# Side-chain swaps in a minibinder for SsgB

The target is SsgB, a sporulation-specific cell division protein from Streptomyces: MTAPGQEHNHFGGSERAPITLLTTLHLLSGPPESSTINCTLSYDPNDPYVIRLELLIAEDMRVTWVVGRDLLYAGTEGLSGDGDFKVWPSRGGYHHSTLYLQLKRPNSVATFATNLRAVRHWLQDTYTLVPHGTESALLDWAALAQSLLPPA

The starting design is an 84-residue minibinder: MEIKVYPKKEDGKKYLVFEFIDSEGKFKTLKIPMANFEKKQVEKLIEDMLKTLVKYGLEVEKITVEYDDKYGFLIRVIVKEAEK

The predicted pose of the binder on its target:
């Protein structure tokens, strides 16, 4: 039985446009030529805690993963993860170049490599747009407060 | 007035949910995508919500935290209109 009057509202108040990074993921468990996937990373200040990864698996198929911004950024510096999603950088001398992403599904695990510096620099751009610790200020708490109070 | 705050996973995506009844009696939810529920982030969200509610003339009566096997935690925030 569905309760009448149920609504799901998003109270994000930012009018800033999302920012994106176009990159490629290289699947490490497949043949080299068939293992490259186009990927778009998106950061929307209206959903300030998360990064959306859109993977173009085939011409007509996109898969979206939603991951924590702070978790992904920490992964550019060392092993970071939350069970279904792990991220870590290659280690080496002065020029680190590779970021590894591991995506877990119930029946499979896929590990990808991508450009570490591009991802890290782009994530720094997201923190310039919405600094760490300021994310909740972008949420429209005024709208929530107004909805709890009768009109004047 | 009561605002319930709890984590929820829907279709593989994780949200922090704020659930309440508005002044017209309608059930409302605010879902904030959050891939992980760090205690400090949740506390900051609630703190910022409360600061704004107080600014709009509401007073916090009670906050409780319950642990729940289904959700992990349930925070209940009870507010009322402040007296003038």
């Amino acid at each position: 039985m569905t309760a009448p009057g149920q609504e799901h509202n998003h109270f994000g108040g930012s009018e800033r446009a999302p920012i994106t990074l176009l990159t490629t993921l290289h699947l490490l468990s497949g043949p080299p030529e068939s293992s490259t996937i186009n990927c778009t990373l998106s950061y929307d200040p209206n959903d300030p805690y998360v990064i959306r990864l859109e993977l173009l698996i085939a011409e007509d198929m996109r898969v979206t993963w939603v991951v924590g911004r702070d978790l992904l950024y920490a992964g550019t510096e060392g092993l970071s993860g939350d069970g279904d999603f792990k991220v870590w950088p290659s280690r080496g001398g002065y020029h680190h170049s590779t970021l590894y992403l591991q995506l877990k599904r119930p029946n499979s695990v896929a590990t990808f490599a991508t450009n570490l510096r591009a991802v890290r620099h782009w994530l720094q751009d997201t923190y310039t747009l919405v600094p760490h610790g300021t994310e909740s200020a972008l949420l429209d708490w005024a709208a929530l407060a107004q909805s709890l109070l009768p009109p004047a | 007035m009561e605002i319930k705050v709890y984590p929820k996973k829907e279709d593989g995506k994780k949200y922090l949910v704020f659930e309440f009844i508005d002044s017209e009696g309608k059930f409302k939810t605010l879902k904030i995508p959050m891939a992980n529920f760090e205690k400090k982030q949740v506390e900051k969200l609630i703190e910022d919500m409360l600061k704004t509610l107080v600014k709009y003339g509401l007073e916090v009566e009670k906050i409780t935290v319950e642990y729940d096997d289904k959700y992990g935690f349930l925070i209940r925030v009870i507010v009322k209109e402040a007296e003038k």

The site includes a helical stretch of the target running from Trp141 to Leu148, along with a patch around its Asp47, Tyr49 and Val50. The binder meets it with a helix and several strands. All structures and outcomes here come from computation, not experiment. Each design makes one swap in the incumbent, the best binder so far, and is compared with it.

1. What happens when the binder's Leu45 goes to Met? Result: The design is expected to be a stronger binder and becomes the incumbent. Leu45, in the binder's helix, touches the target's Tyr49, Ser136 and Trp141. Met keeps both aromatic neighbors and trades Ser136 for Leu139, although binder Leu30 loses target Trp141. The longer, flexible side chain probably fits this hydrophobic patch better.

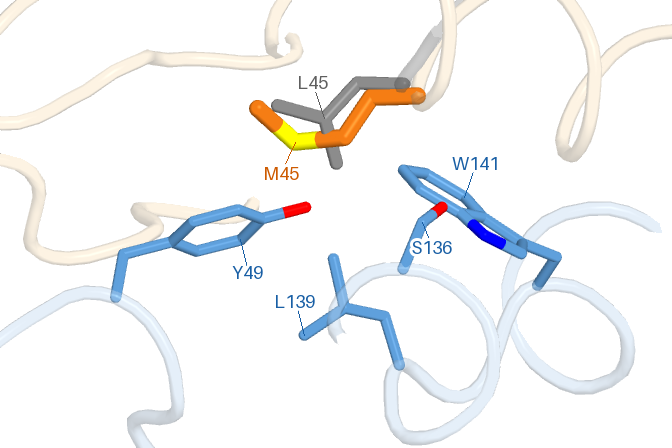
Leu45 to Met, with the old side chain gray, the new one orange, and target Tyr49, Ser136, Leu139 and Trp141 blue. The close-ups each come from a single predicted structure, whose polar contacts are dashed; only those that persist from model to model count as bonds in the text.

2. How does Met45 to Gln compare? Result: The predicted effect is strongly negative. The design has no reliable placement on the target, so its contacts cannot be read. Gln is about as long as Met, but its polar amide is probably unwelcome among the target's Tyr49, Leu139 and Trp141.

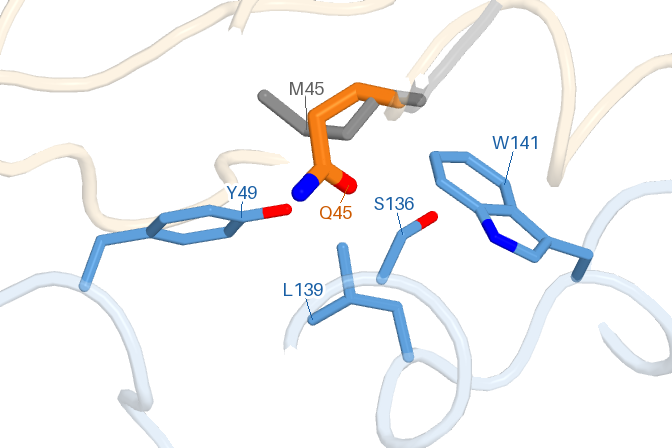
Met45 to Gln, laid onto the incumbent's pose, beside target Tyr49, Leu139 and Trp141.

3. What does Asp48 to Asn do in the same helix? Result: A much weaker binder is expected. Both side chains touch and hydrogen-bond to the target's Ser136. Elsewhere, binder Met45 gains Ser136 while binder Ile32 loses target Leu139. The missing negative charge may matter, but the contacts do not explain so large a drop.

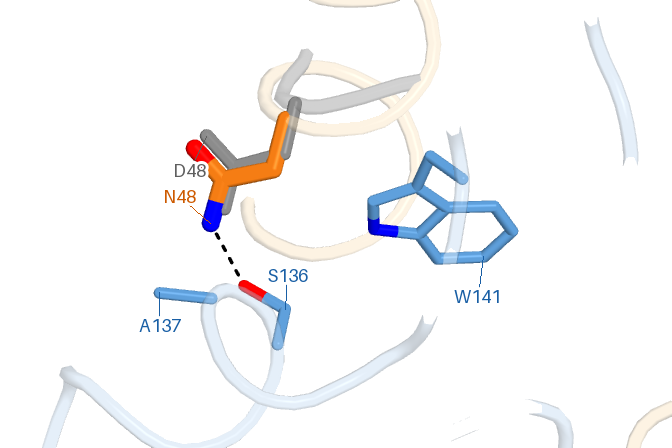
Asp48 to Asn, with target Ser136, Ala137 and Trp141.

4. What about Lys28 to Ala, in the binder's third strand? Result: This swap has a large negative predicted effect. Lys28 has no consistent target partner, and Ala only grazes the target's Gly5, Gln6 and Leu148. Binder Thr29 now forms backbone hydrogen bonds with target Gln6 and His8, while binder Ile3, Phe20 and Asp22 lose contacts around target Ser147 and Leu148. Engaging the target's N-terminal tail may come at the main site's expense.

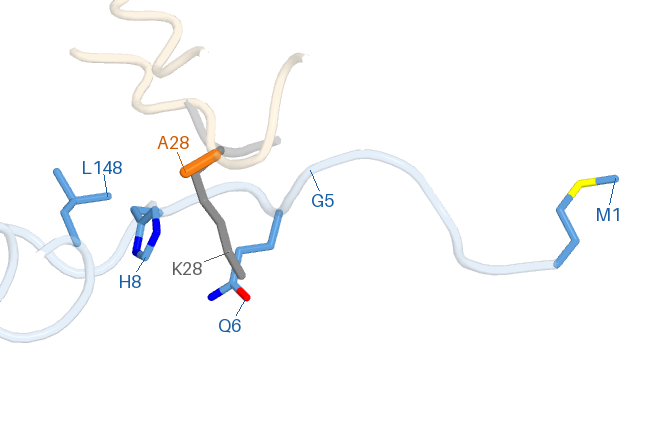
Lys28 to Ala, with target Gly5, Gln6, His8 and Leu148.

5. How does Pro33 to Tyr fare, farther along that strand? Result: The design is expected to bind more weakly. Pro rests against the target's Asp47 and Val50, whereas Tyr keeps only Val50. The bulky ring apparently offers nothing to replace the lost contact.

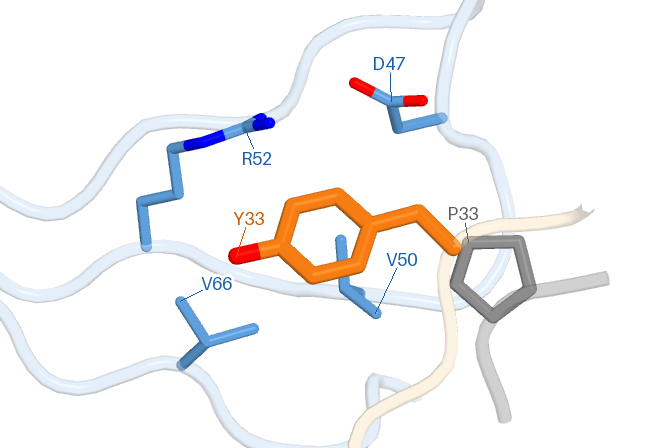
Pro33 to Tyr, with target Asp47, Val50, Arg52 and Val66.

6. What follows from Thr29 to Glu? Result: The predicted effect is negative. This strand position has no regular target contact as Thr, but as Glu its backbone hydrogen-bonds to the target's Asn9. Binder Leu30 regains target Trp141, while binder Gln41 loses its hydrogen bond to target Asp70. That loss may outweigh the gains.

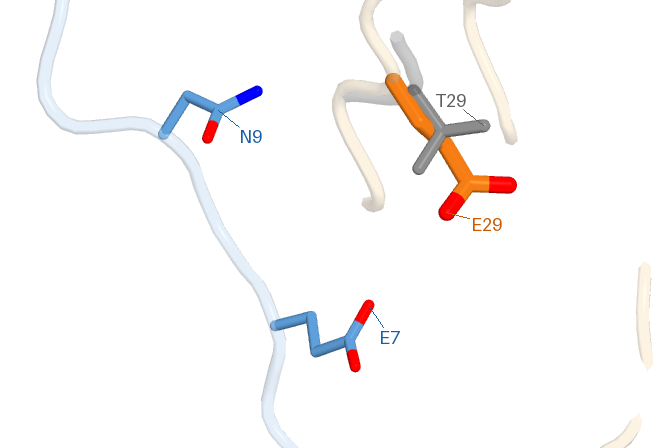
Thr29 to Glu, with the old binder laid onto the new pose, beside target Glu7 and Asn9.

7. What comes of Glu38 to Phe, in a binder loop? Result: Binding is expected to be far weaker. Glu38 lies near the target's Asp70, and Phe removes that pairing of like charges, yet the model can no longer place the binder with confidence. A large hydrophobic ring may suit this polar spot poorly, though no contacts are available to confirm it.

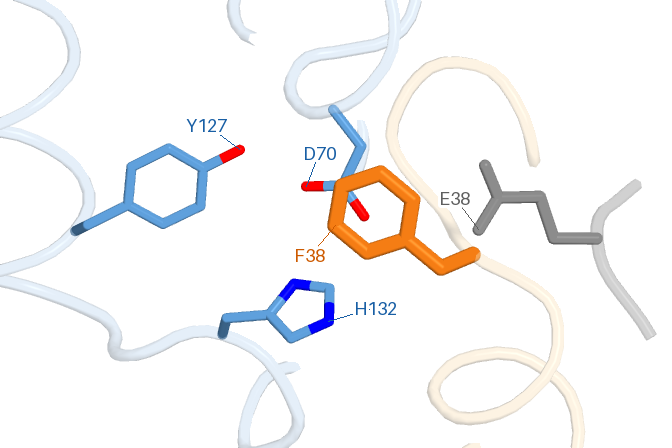
Glu38 to Phe, laid onto the incumbent's pose, beside target Asp70, Tyr127 and His132.

8. And Pro33 to Lys? Result: The predicted effect is positive, making this the new incumbent, with Met45 and Lys33. Lys keeps Pro's contacts with the target's Asp47 and Val50 and adds a salt bridge to Asp47. Binder Leu30 also recovers target Trp141, and binder Ala35 reaches target Val66. Unlike Tyr, Lys offers both a slim hydrocarbon stem and a complementary charge, which likely explains the gain.

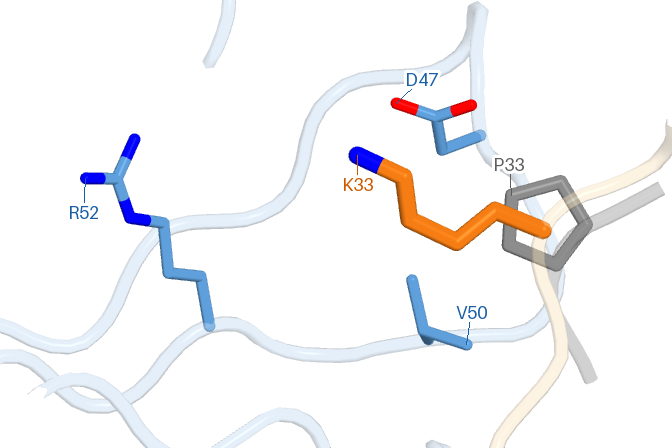
Pro33 to Lys, with target Asp47, Val50 and Arg52.

9. What is the effect of Thr52 to Ala, in the binder's helix? Result: A weaker binder is expected. Ala still touches the target's Trp141, as Thr does, but binder Phe20 loses target Ser147 and binder Asp48 no longer lies snugly against target Ser136. The smaller side chain may loosen the fit.

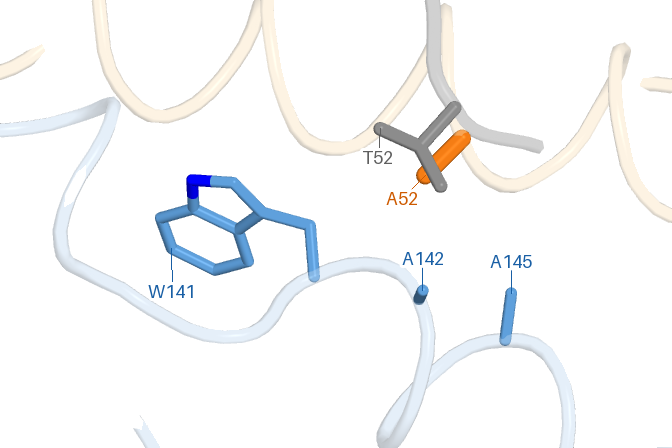
Thr52 to Ala, with target Trp141, Ala142 and Ala145.

10. Where does Met45 to Asn lead? Result: The swap has a negative predicted effect. Asn retains the target's Tyr49 and Trp141 and even hydrogen-bonds to Tyr49, but it misses Leu139. As with Gln, a polar group seems a poor substitute for nonpolar packing here. Why Asn costs less than Gln is unclear.

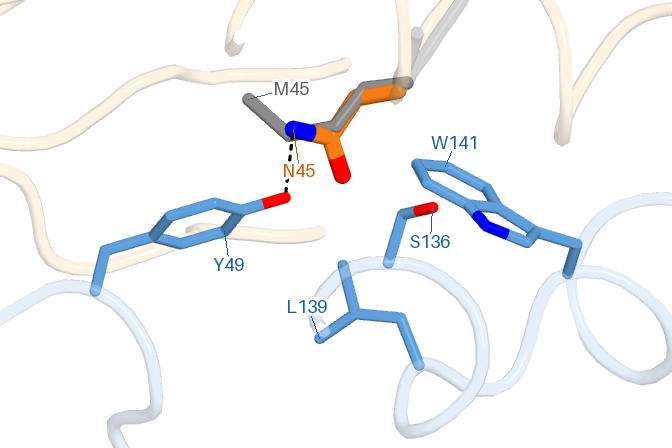
Met45 to Asn, with target Tyr49, Ser136, Leu139 and Trp141.

11. How about Tyr56 to Asn, late in the binder's helix? Result: This design is expected to be a weaker binder. The Tyr ring spans the target's Ala142, Ala145 and Gln146, while Asn reaches only Ala145. A broad side chain probably helps cover the shallow surface that these small alanines leave.

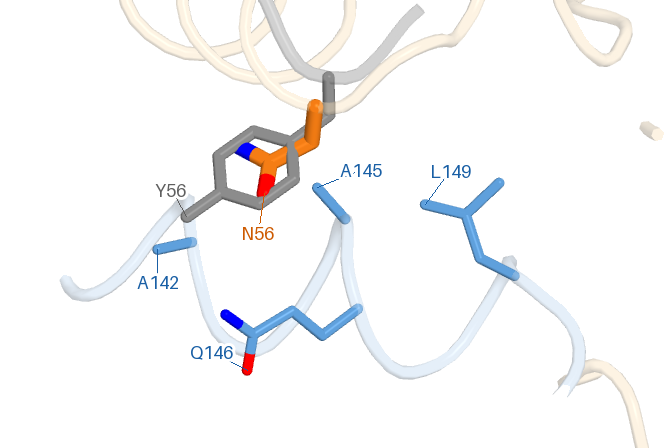
Tyr56 to Asn, with target Ala142, Ala145, Gln146 and Leu149.

12. What does Phe18 to Leu do in the binder's second strand? Result: The predicted effect is sharply negative. Leu, like Phe, touches the target's Trp141. However, binder Leu30 loses Trp141 and binder Ala35 loses target Val66, even as binder Leu53 gains target Leu144. The aromatic ring may be needed both to meet the tryptophan and to brace neighboring side chains.

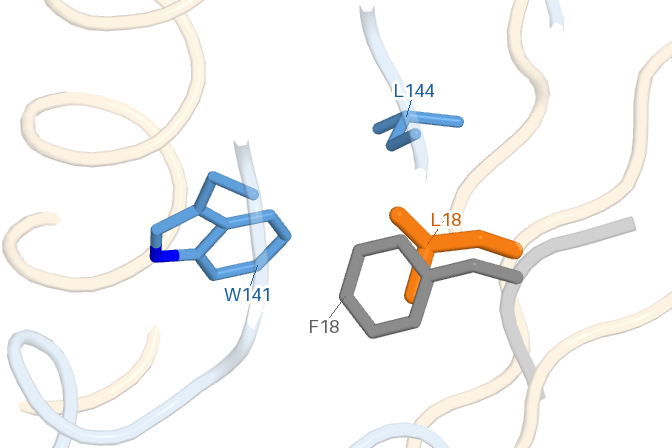
Phe18 to Leu, with target Trp141 and Leu144.

13. How does Ile21 to His play out on the same strand? Result: Much weaker binding is expected. Ile only brushes the target's Leu148, and His has no lasting contact. The flanking binder residues Phe20 and Asp22 both lose target Ser147, and binder Ser23 loses its backbone hydrogen bond to it. Beta-branched Ile favors strand structure, so it may hold these neighbors in position.

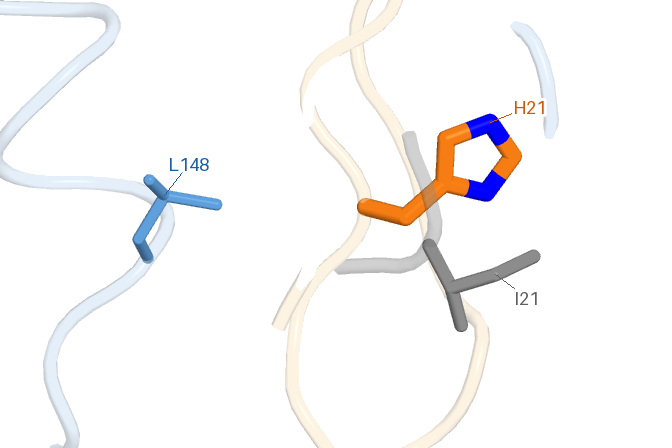
Ile21 to His, with target Leu148.

14. What happens with Met49 to Gln, in the binder's helix? Result: The design is expected to be a far weaker binder. Met49 lies against the target's Trp141, and with Gln no dependable binding arrangement emerges. Burying an amide beside that ring is a plausible cause.

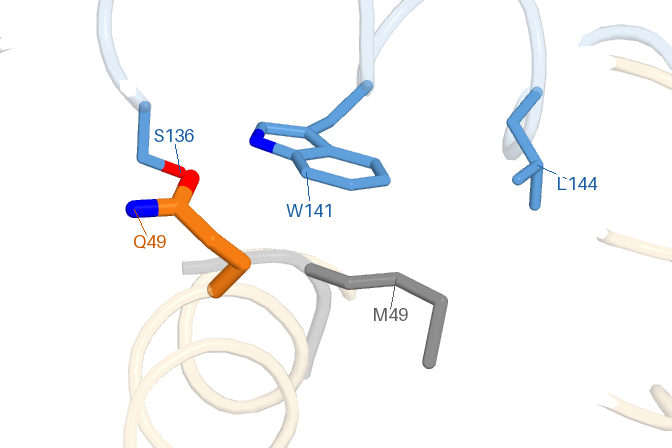
Met49 to Gln, laid onto the incumbent's pose, beside target Ser136, Trp141 and Leu144.

15. What does Met45 to Gln do now that the binder carries Lys33? Result: The predicted effect is again strongly negative, and the binder's placement is again uncertain. The salt bridge from Lys33 apparently cannot make up for losing Met's packing against the target's Tyr49, Leu139 and Trp141.

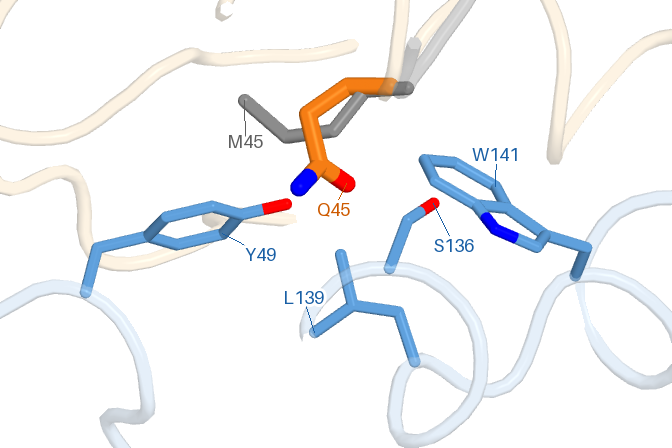
Met45 to Gln, laid onto the incumbent's pose, beside target Tyr49, Ser136, Leu139 and Trp141.

16. How does Phe18 to Met compare? Result: A much weaker binder is expected. Met still meets the target's Trp141, but the binder shifts. Its Lys9 and Lys14 form salt bridges with target Asp84 and Asp82, while its Ile3, Phe20 and Asp22 lose contacts around target Ser147 and Leu148. Together with the Leu result, this suggests that position 18 depends on Phe's shape as well as its hydrophobicity.

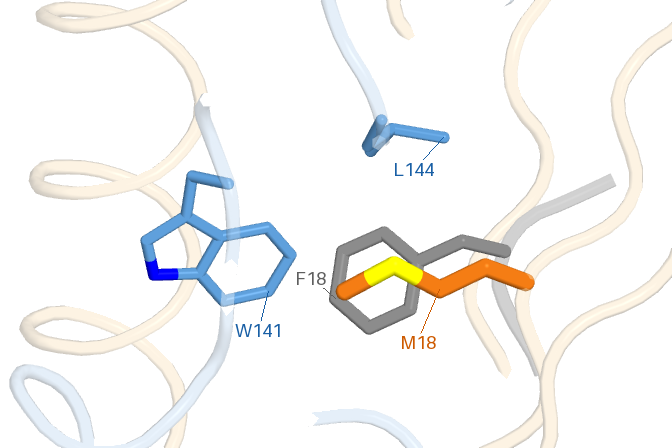
Phe18 to Met, with target Trp141 and Leu144.

The best design overall is design 8, which combines Leu45 to Met with Pro33 to Lys. It is expected to be a far stronger binder than the starting design, and its interface is modelled with confidence.

The final sequence: MEIKVYPKKEDGKKYLVFEFIDSEGKFKTLKIKMANFEKKQVEKMIEDMLKTLVKYGLEVEKITVEYDDKYGFLIRVIVKEAEK

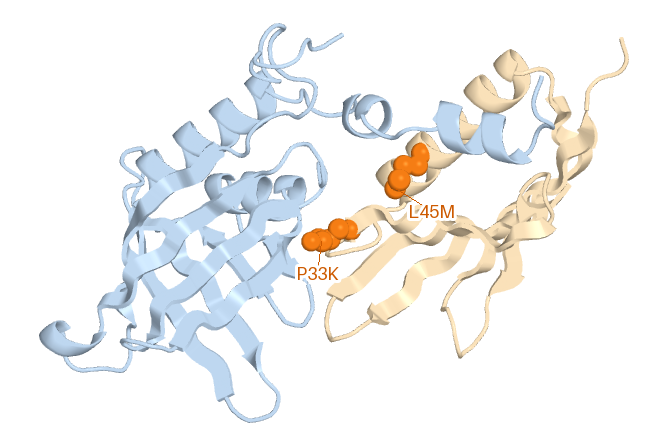
The whole final complex, with the target pale blue, the binder pale orange, and the swapped side chains Lys33 and Met45 as orange spheres.

So what does SsgB want from a binder? The predictions favor nonpolar packing around the target's Trp141: an aromatic Phe at binder position 18, Met at 49, and Met at 45, where it also reaches target Tyr49 and Leu139. They favor Lys at binder position 33 opposite target Asp47, and Asp at 48 beside target Ser136. Along the target's helix, Thr at binder position 52 and a broad Tyr at 56 do better than smaller replacements. Binder Phe20, Asp22 and Ser23 hold the area around target Ser147, apparently with support from Ile21.

The predictions argue against amides at binder positions 45, 48 and 49, rings at 33 and 38, and nonaromatic replacements at 18. They also advise care at binder positions 21, 28 and 29, where swaps at residues with little direct contact disturb the interface elsewhere.